User: The target is bacterial ribosome-binding factor A: MSQRQLRVAELIQREVSVALRRNWITESALITITRATVSPDLRQVRVGYAVSGGDPEKKAARTFLKRIRRELRAAVSGILQMKNAPELILAEDDVTGGVARVQALLDEMARKDKPATPADSDE

The starting minibinder is: SDKEIMEKIAKVMIRAGKMLKKTKDKKNKKKLKKALKMMFSDMKEYAKNPEDYAEALEKAYPKNPDGFKELAKKIKGKSPDELVELFLKIV

All structures and outcomes here come from computation, not from experiment.

Binder Val12, in helix 1, rests against target Val99, Val102 and Gln103. In the model, does changing Val12 to Phe tighten or loosen the complex?

Expert: It loosens the modelled complex, and the variant cannot be placed reliably on the target. The ring is probably too large for the space against the target's helix. The starting design remains the current lead.

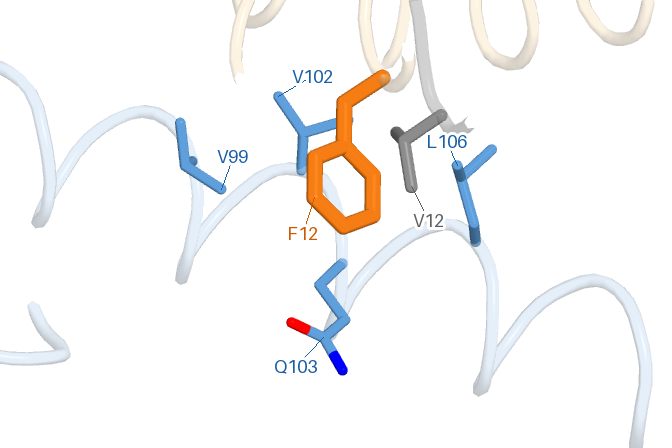
Binder Val12 to Phe, with the old side chain gray, the new one orange, and target Val99, Val102, Gln103 and Leu106 blue. Throughout, dashed lines are the polar contacts of just the one model drawn; the text follows the consensus of the predictions, so the two can differ.

User: In binder helix 2, Lys31 touches target Leu105 and Met109, while Glu45 has no steady partner. Does Lys31 to Arg with Glu45 to Met favour binding or disfavour it?

Expert: Neither, the prediction suggests, so the current lead stays. Arg31 keeps target Leu105 but trades Met109 for a salt bridge to Glu108. Met45 reaches target Arg35, while binder Asp42 loses target Val95. Gains and losses may cancel.

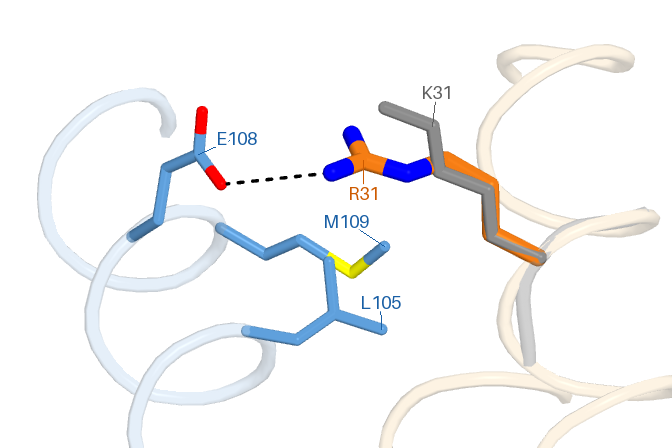
Binder Lys31 to Arg beside target Leu105, Glu108 and Met109.

User: In helix 1, binder Arg15 touches target Leu106 and pairs with Asp107, and binder Met19 meets target Leu106, Met109 and Ala110. Does Arg15 to Ile with Met19 to Trp improve binding?

Expert: No, predicted binding is worse, with no dependable arrangement of the complex. Isoleucine cannot form the salt bridge, and tryptophan may crowd a patch that suits flexible methionine. Either could be responsible, and both are dropped.

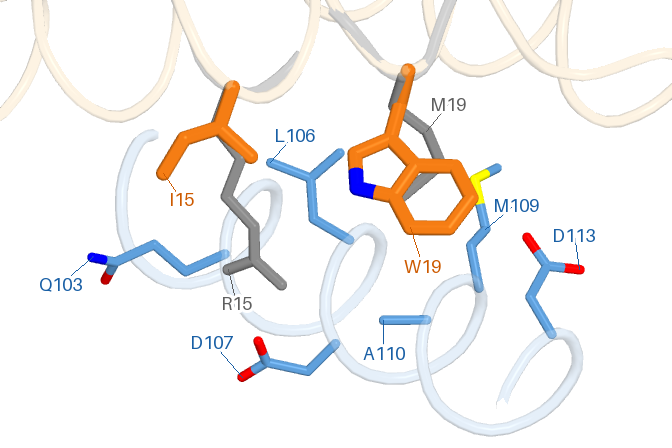
Binder Arg15 to Ile and Met19 to Trp, overlaid on the earlier pose near target Leu106, Asp107, Met109 and Ala110.

User: What does Arg15 to Trp with Glu45 to Gln do to binding? This replaces the partner of target Leu106 and Asp107, along with the binder's unengaged glutamate.

Expert: Binding is predicted to weaken, so neither is kept. The model finds no convincing placement. Removing the charge opposite target Asp107 is a plausible cause, though the two changes are not separated.

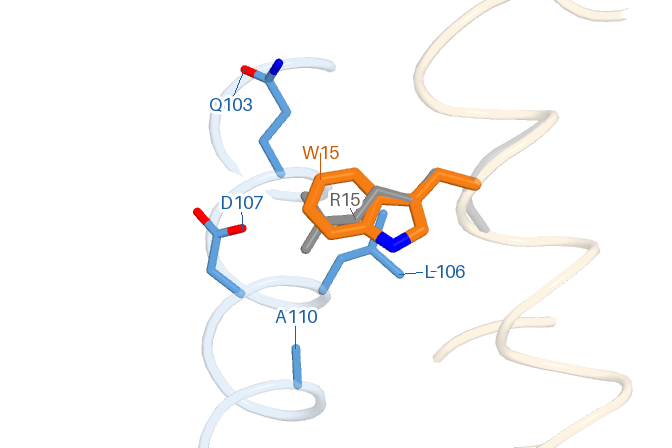
Binder Arg15 to Trp, overlaid on the earlier pose near target Gln103, Leu106 and Asp107.

User: Binder Asp42, in helix 2, lies against target Val95, and binder Lys76, in helix 4, makes no lasting contact. Does Asp42 to Tyr with Lys76 to His tighten or loosen the complex?

Expert: It tightens the modelled complex, and this variant becomes the current lead. Tyr42 covers target Val95 and Gly98, while His76 has no steady partner. Binder Arg15 gains a hydrogen bond to the target's Leu106 backbone, and target Val99 now meets binder Met39 instead of Val12. A ring plausibly suits this nonpolar patch better than a carboxylate, but His76 may also contribute.

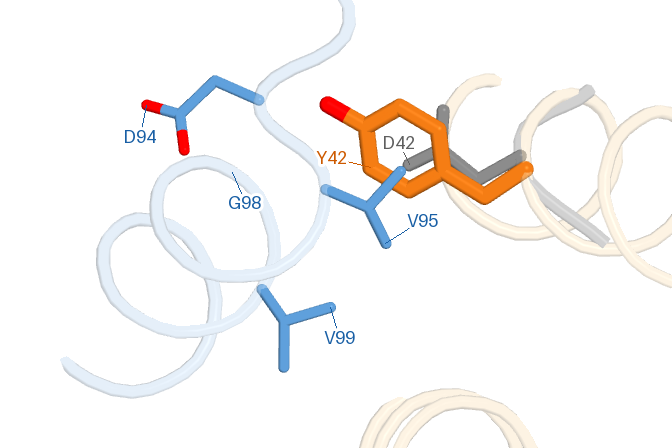
Binder Asp42 to Tyr beside target Asp94, Val95, Gly98 and Val99.

User: Binder Lys48 sits in a loop without a regular target contact. Does Lys48 to Gln favour binding or disfavour it?

Expert: Neither, it seems from the model. Gln48 also finds no partner, which probably explains why. The current lead stands.

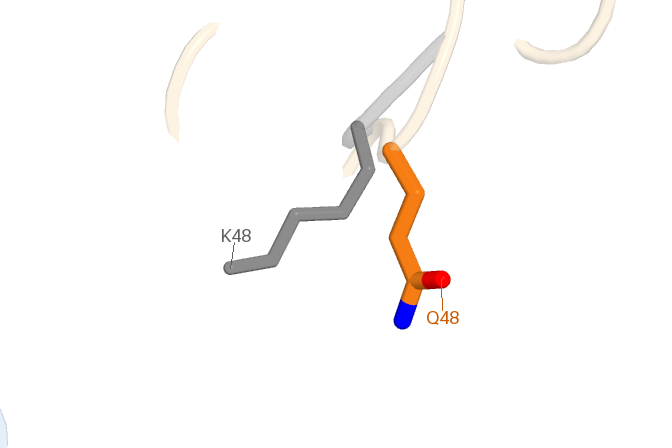
Binder Lys48 to Gln, with no target residue near enough to draw.

User: Binder Lys44, in helix 2, likewise lacks a steady contact. Does Lys44 to Arg improve binding?

Expert: No, it is predicted to be roughly neutral and is not kept. Arg44 preserves the charge and stays unengaged. Binder Tyr46 picks up target Arg35, without evident benefit.

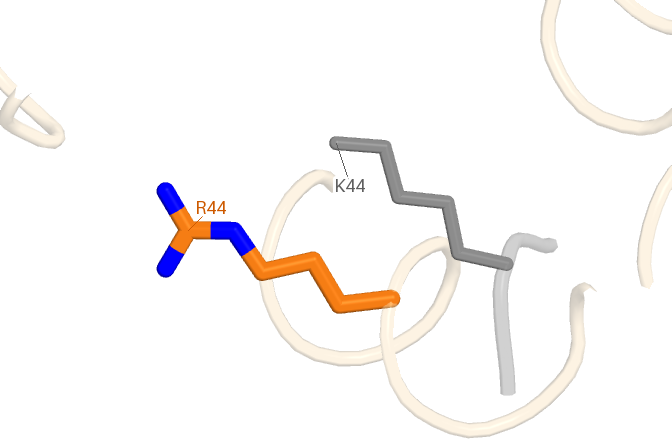
Binder Lys44 to Arg, with no target residue within drawing range.

User: Binder Arg15 holds target Leu106 and Asp107, and binder Met39, in helix 2, lies against target Val99 and Val102. What consequence does Arg15 to Tyr with Met39 to Tyr have?

Expert: Predicted binding becomes much weaker, with no trustworthy pose, and both changes are discarded. Tyr15 gives up the positive charge, and a rigid Tyr39 may not fit against the target's valines.

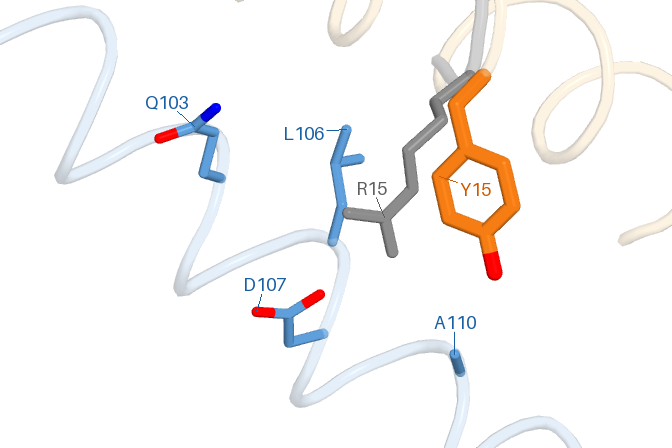
Binder Arg15 to Tyr, overlaid on the earlier pose near target Gln103, Leu106 and Asp107.

User: Binder Asn28, in helix 2, touches target Met109. Does Asn28 to Trp tighten or loosen the complex?

Expert: Neither; the modelled complex is about as tight, and the current lead stays. Trp28 spreads over target Leu105, Glu108 and Met109, but binder Lys31 loses its contact with that methionine. The ring may largely replace existing packing.

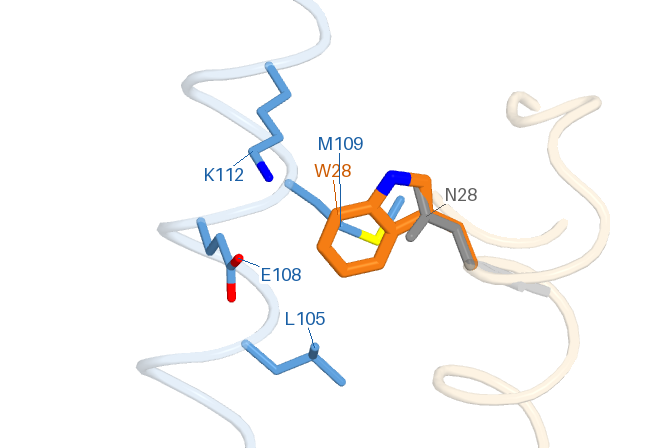
Binder Asn28 to Trp beside target Leu105, Glu108, Met109 and Lys112.

User: With binder Asn28 still on target Met109, and binder Met39 on target Val99 and Val102, does Asn28 to Arg with Met39 to Tyr favour binding or disfavour it?

Expert: It strongly disfavours predicted binding, yields no reliable pose and is dropped. Both variants containing Tyr39 fare very badly, which suggests crowding there, although neither isolates that change.

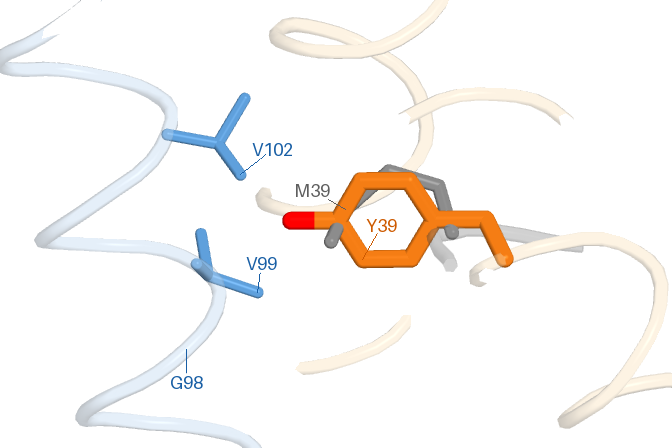
Binder Met39 to Tyr, overlaid on the earlier pose near target Gly98, Val99 and Val102.

User: In the current lead, binder Glu45 leans on target Arg35 and forms a salt bridge with it, while lying near the negative target Asp93. Does Glu45 to Leu improve binding?

Expert: Yes, predicted binding improves greatly, making this the current lead. Leu45 nestles among target Arg35, Arg46 and Gly48 on the strands, and Asp93 in a loop. Binder Asp2 now pairs with target Arg35, binder Lys44 gains a backbone hydrogen bond to target Thr37, and binder Tyr42 trades target Gly98 for Asp94. Leucine probably relieves charge repulsion and fills a site that, despite its charged residues, offers nonpolar surface from the glycine and the arginine stems.

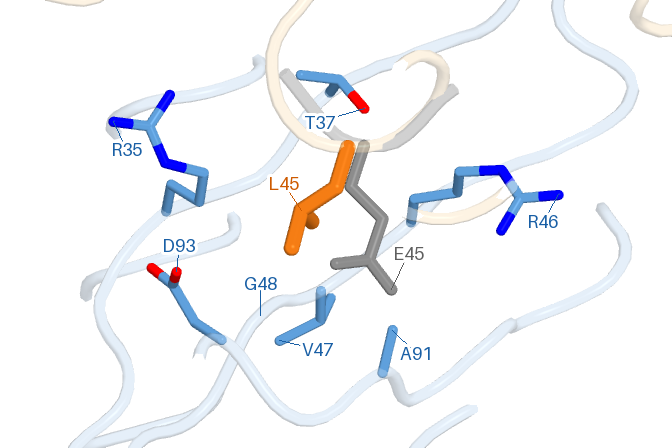
Binder Glu45 to Leu among target Arg35, Thr37, Arg46, Gly48 and Asp93.

User: Binder Tyr42 touches target Asp94 and Val95 and hydrogen-bonds to the Asp94 backbone. Binder Lys44, besides its bond to target Thr37, lies against the similarly charged target Arg46. What does Tyr42 to Phe with Lys44 to Arg do?

Expert: Computed binding becomes weaker, so neither is kept. Phe42 touches target Asp94, Val95 and Gly98 but has no hydroxyl for the hydrogen bond. Arg44 stays beside target Arg46 and loses the Thr37 bond, and binder Lys48 leaves target Met1. Either lost bond could matter, since the earlier neutral result for Arg44 comes from a design where that position is unengaged.

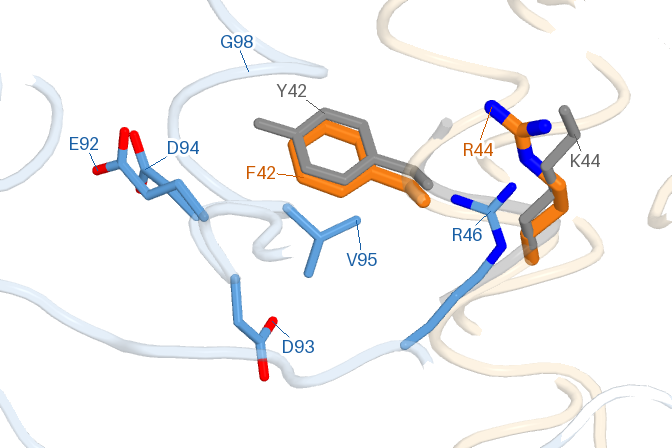
Binder Tyr42 to Phe and Lys44 to Arg near target Arg46, Asp94, Val95 and Gly98.

User: In helix 1, binder Ile5 touches target Val95, and binder Val12 touches target Val102 and Gln103. Does Ile5 to Thr with Val12 to Thr tighten or loosen the complex?

Expert: It tightens the modelled complex, and both changes enter the current lead. Thr5 keeps target Val95, while Thr12 keeps target Val102 and hydrogen-bonds to Gln103. Binder Arg15 also bonds to that glutamine, and binder Met38 and Tyr42 reach target Gly98, though binder Lys44 loses its backbone bond. Threonine offers valine's shape with a hydroxyl, which may suit the partly polar site at position 12, but the credit belongs to the pair.

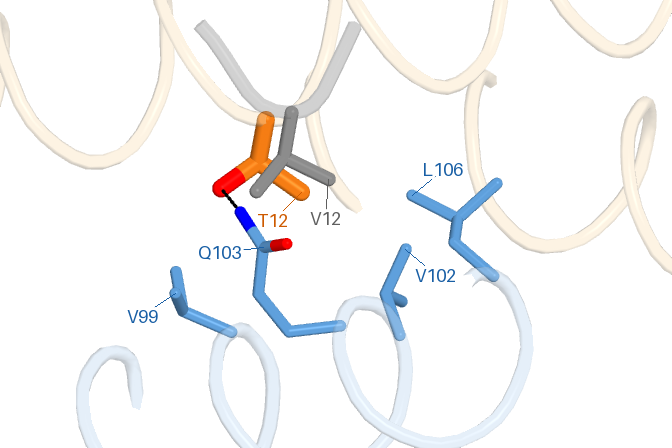
Binder Val12 to Thr beside target Val99, Val102, Gln103 and Leu106.

User: Binder Ala16, in helix 1, meets target Leu106, and binder Leu32, in helix 2, meets target Met109. Does Ala16 to Val with Leu32 to Phe favour binding or disfavour it?

Expert: Neither, by the prediction, so the current lead stays. Val16 keeps target Leu106, and Phe32 spans target Leu105, Leu106 and Met109, while binder Met19 loses target Ala110. Extra bulk here seems tolerated but unrewarded.

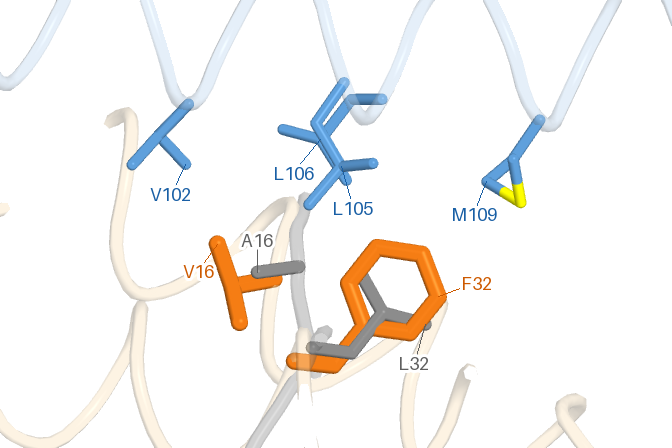
Binder Ala16 to Val and Leu32 to Phe near target Val102, Leu105, Leu106 and Met109.

User: Binder Leu45 sits among target Arg35, Arg46, Gly48 and Asp93, with a backbone hydrogen bond to target Thr37. Does Leu45 to Lys improve binding?

Expert: No, predicted binding is far worse, and leucine stays. Lys45 makes only a backbone hydrogen bond to target Arg35. Binder Tyr42 gains target Val99 but loses its bond to Asp94, and binder Thr5 and Ser41 lose target Val95 and Arg46, respectively. A positive charge probably sits poorly between the arginines, unsettling nearby contacts.

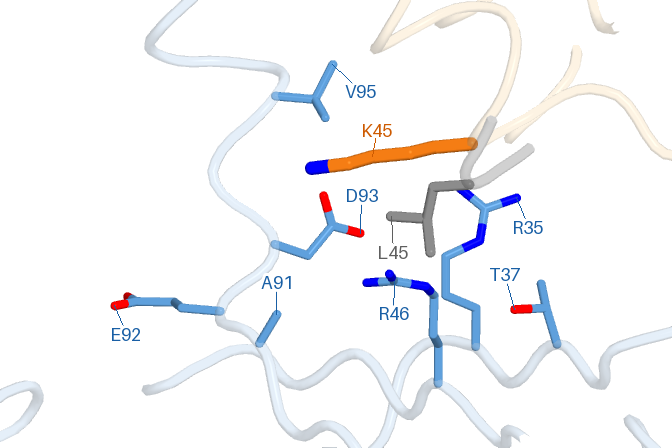
Binder Leu45 to Lys near target Arg35, Thr37, Arg46 and Asp93.

User: What consequence does Leu45 to Glu, at that same site, have together with Leu57 to Phe, at a binder helix 3 position with no steady target contact?

Expert: Expected binding becomes much weaker, and both are dropped. Glu45 ends up against target Thr32 and Thr34, while Phe57 remains unengaged. Binder Thr5 and Met38 lose their packing, and binder Arg15 loses its bond to target Gln103. Vacating the leucine's site is the likely cause, though Phe57 could affect the binder's fold.

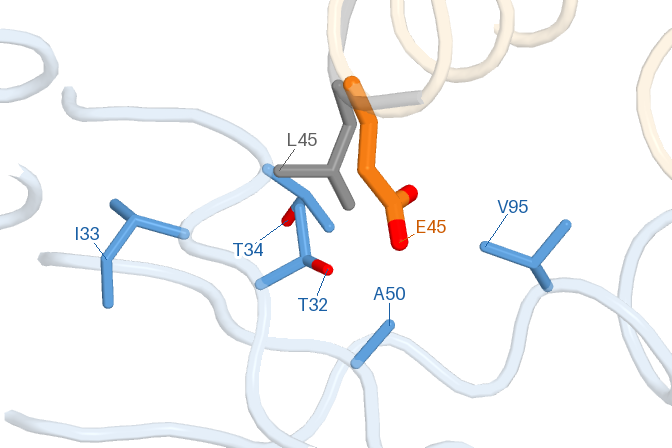
Binder Leu45 to Glu near target Thr32, Ile33 and Thr34.

User: Suppose Leu45 to Glu comes instead with Glu51 to Asp, another binder helix 3 position without a target partner. Does the complex tighten or loosen?

Expert: The modelled complex loosens greatly, so the current lead stands. Glu45 loses the leucine's packing and lies near the like charge of target Asp93, while Asp51 has no steady contact. Binder Met39 gains target Val102, but binder Thr5 loses its packing, and binder Ser41 and Tyr42 lose hydrogen bonds. This fits a preference for a nonpolar residue at 45.

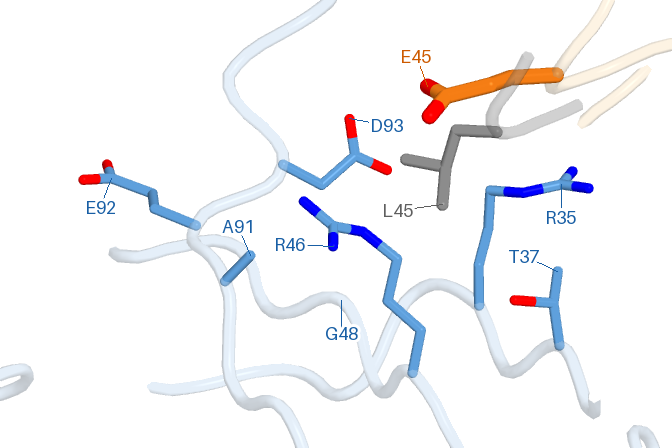
Binder Leu45 to Glu near target Arg35, Arg46, Gly48 and Asp93.

User: Binder Asn28 touches target Met109, and binder Tyr42 covers target Asp94, Val95 and Gly98 while bonding to the Asp94 backbone. Does Asn28 to Asp with Tyr42 to Arg favour binding or disfavour it?

Expert: It disfavours binding in the model and is not kept. Asp28 retains target Met109 and adds a salt bridge to Lys112. Arg42 bonds to the target's Glu92 backbone but loses the ring's packing. Binder Met39, Tyr46 and Asn49 also lose contacts with target Val99, Asp93 and Met1, respectively. These losses probably outweigh the new polar links.

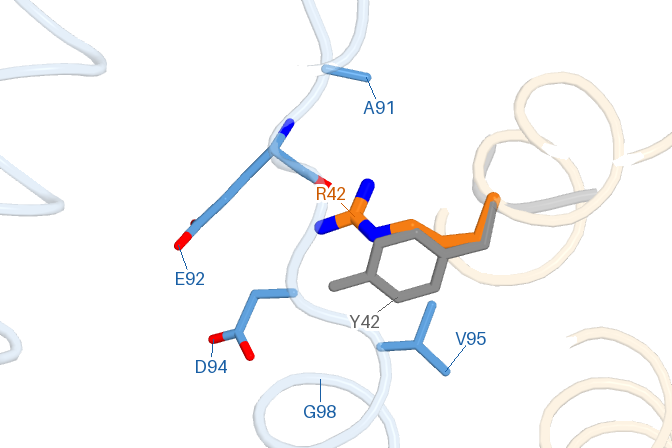
Binder Tyr42 to Arg near target Glu92, Asp94, Val95 and Gly98.

User: Binder Asp2, in helix 1, forms a salt bridge with target Arg35. What does Asp2 to Ser do together with Tyr42 to Ala, at the position covering target Asp94, Val95 and Gly98?

Expert: Predicted binding becomes much weaker, and neither is kept. Ser2 has no steady partner, and Ala42 only grazes target Val95. The binder shifts, its Thr5 and Ile9 leaving that valine and its Arg15 losing the bond to target Gln103. The ring and the salt bridge may both help hold it in position.

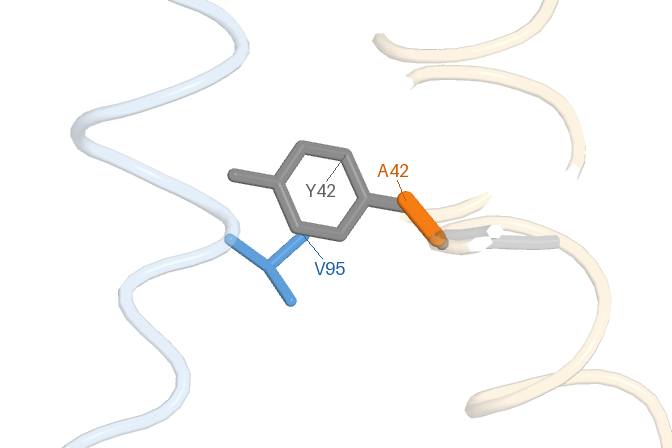
Binder Tyr42 to Ala beside target Val95.

User: Which design comes out best overall?

Expert: The current lead, which carries Ile5 to Thr, Val12 to Thr, Asp42 to Tyr, Glu45 to Leu and Lys76 to His. It is predicted to bind far better than the starting design, with a confidently modelled interface.

Its sequence is: SDKETMEKIAKTMIRAGKMLKKTKDKKNKKKLKKALKMMFSYMKLYAKNPEDYAEALEKAYPKNPDGFKELAKKIHGKSPDELVELFLKIV

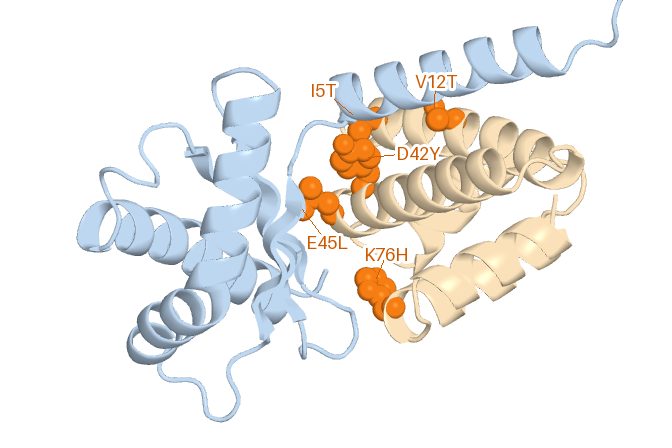
The final complex, with the target pale blue, the binder pale orange and side chains that differ from the start as orange spheres.

User: What does this target want from a binder?

Expert: The predictions favour two helices covering the target's nonpolar stripe of Val95, Val99, Val102, Leu105, Leu106 and Met109, with an anchor on the neighbouring strands. The clearest preference is leucine at binder position 45, against target Arg35, Arg46, Gly48 and Asp93. Both glutamate and lysine fare far worse there.

Paired changes give less direct support for other binder positions: tyrosine at 42 to combine packing with a hydrogen bond, threonines at 5 and 12, arginine at 15 opposite target Asp107, flexible methionines at 19 and 39, and aspartate at 2 opposite target Arg35.

On the binder, the predictions argue against charge at 45 and a large ring at 12, and probably against a ring at 39 or giving up Tyr42 or Arg15. Added bulk at 16, 28 and 32 brings no clear predicted gain, so touching more of the target is not enough by itself.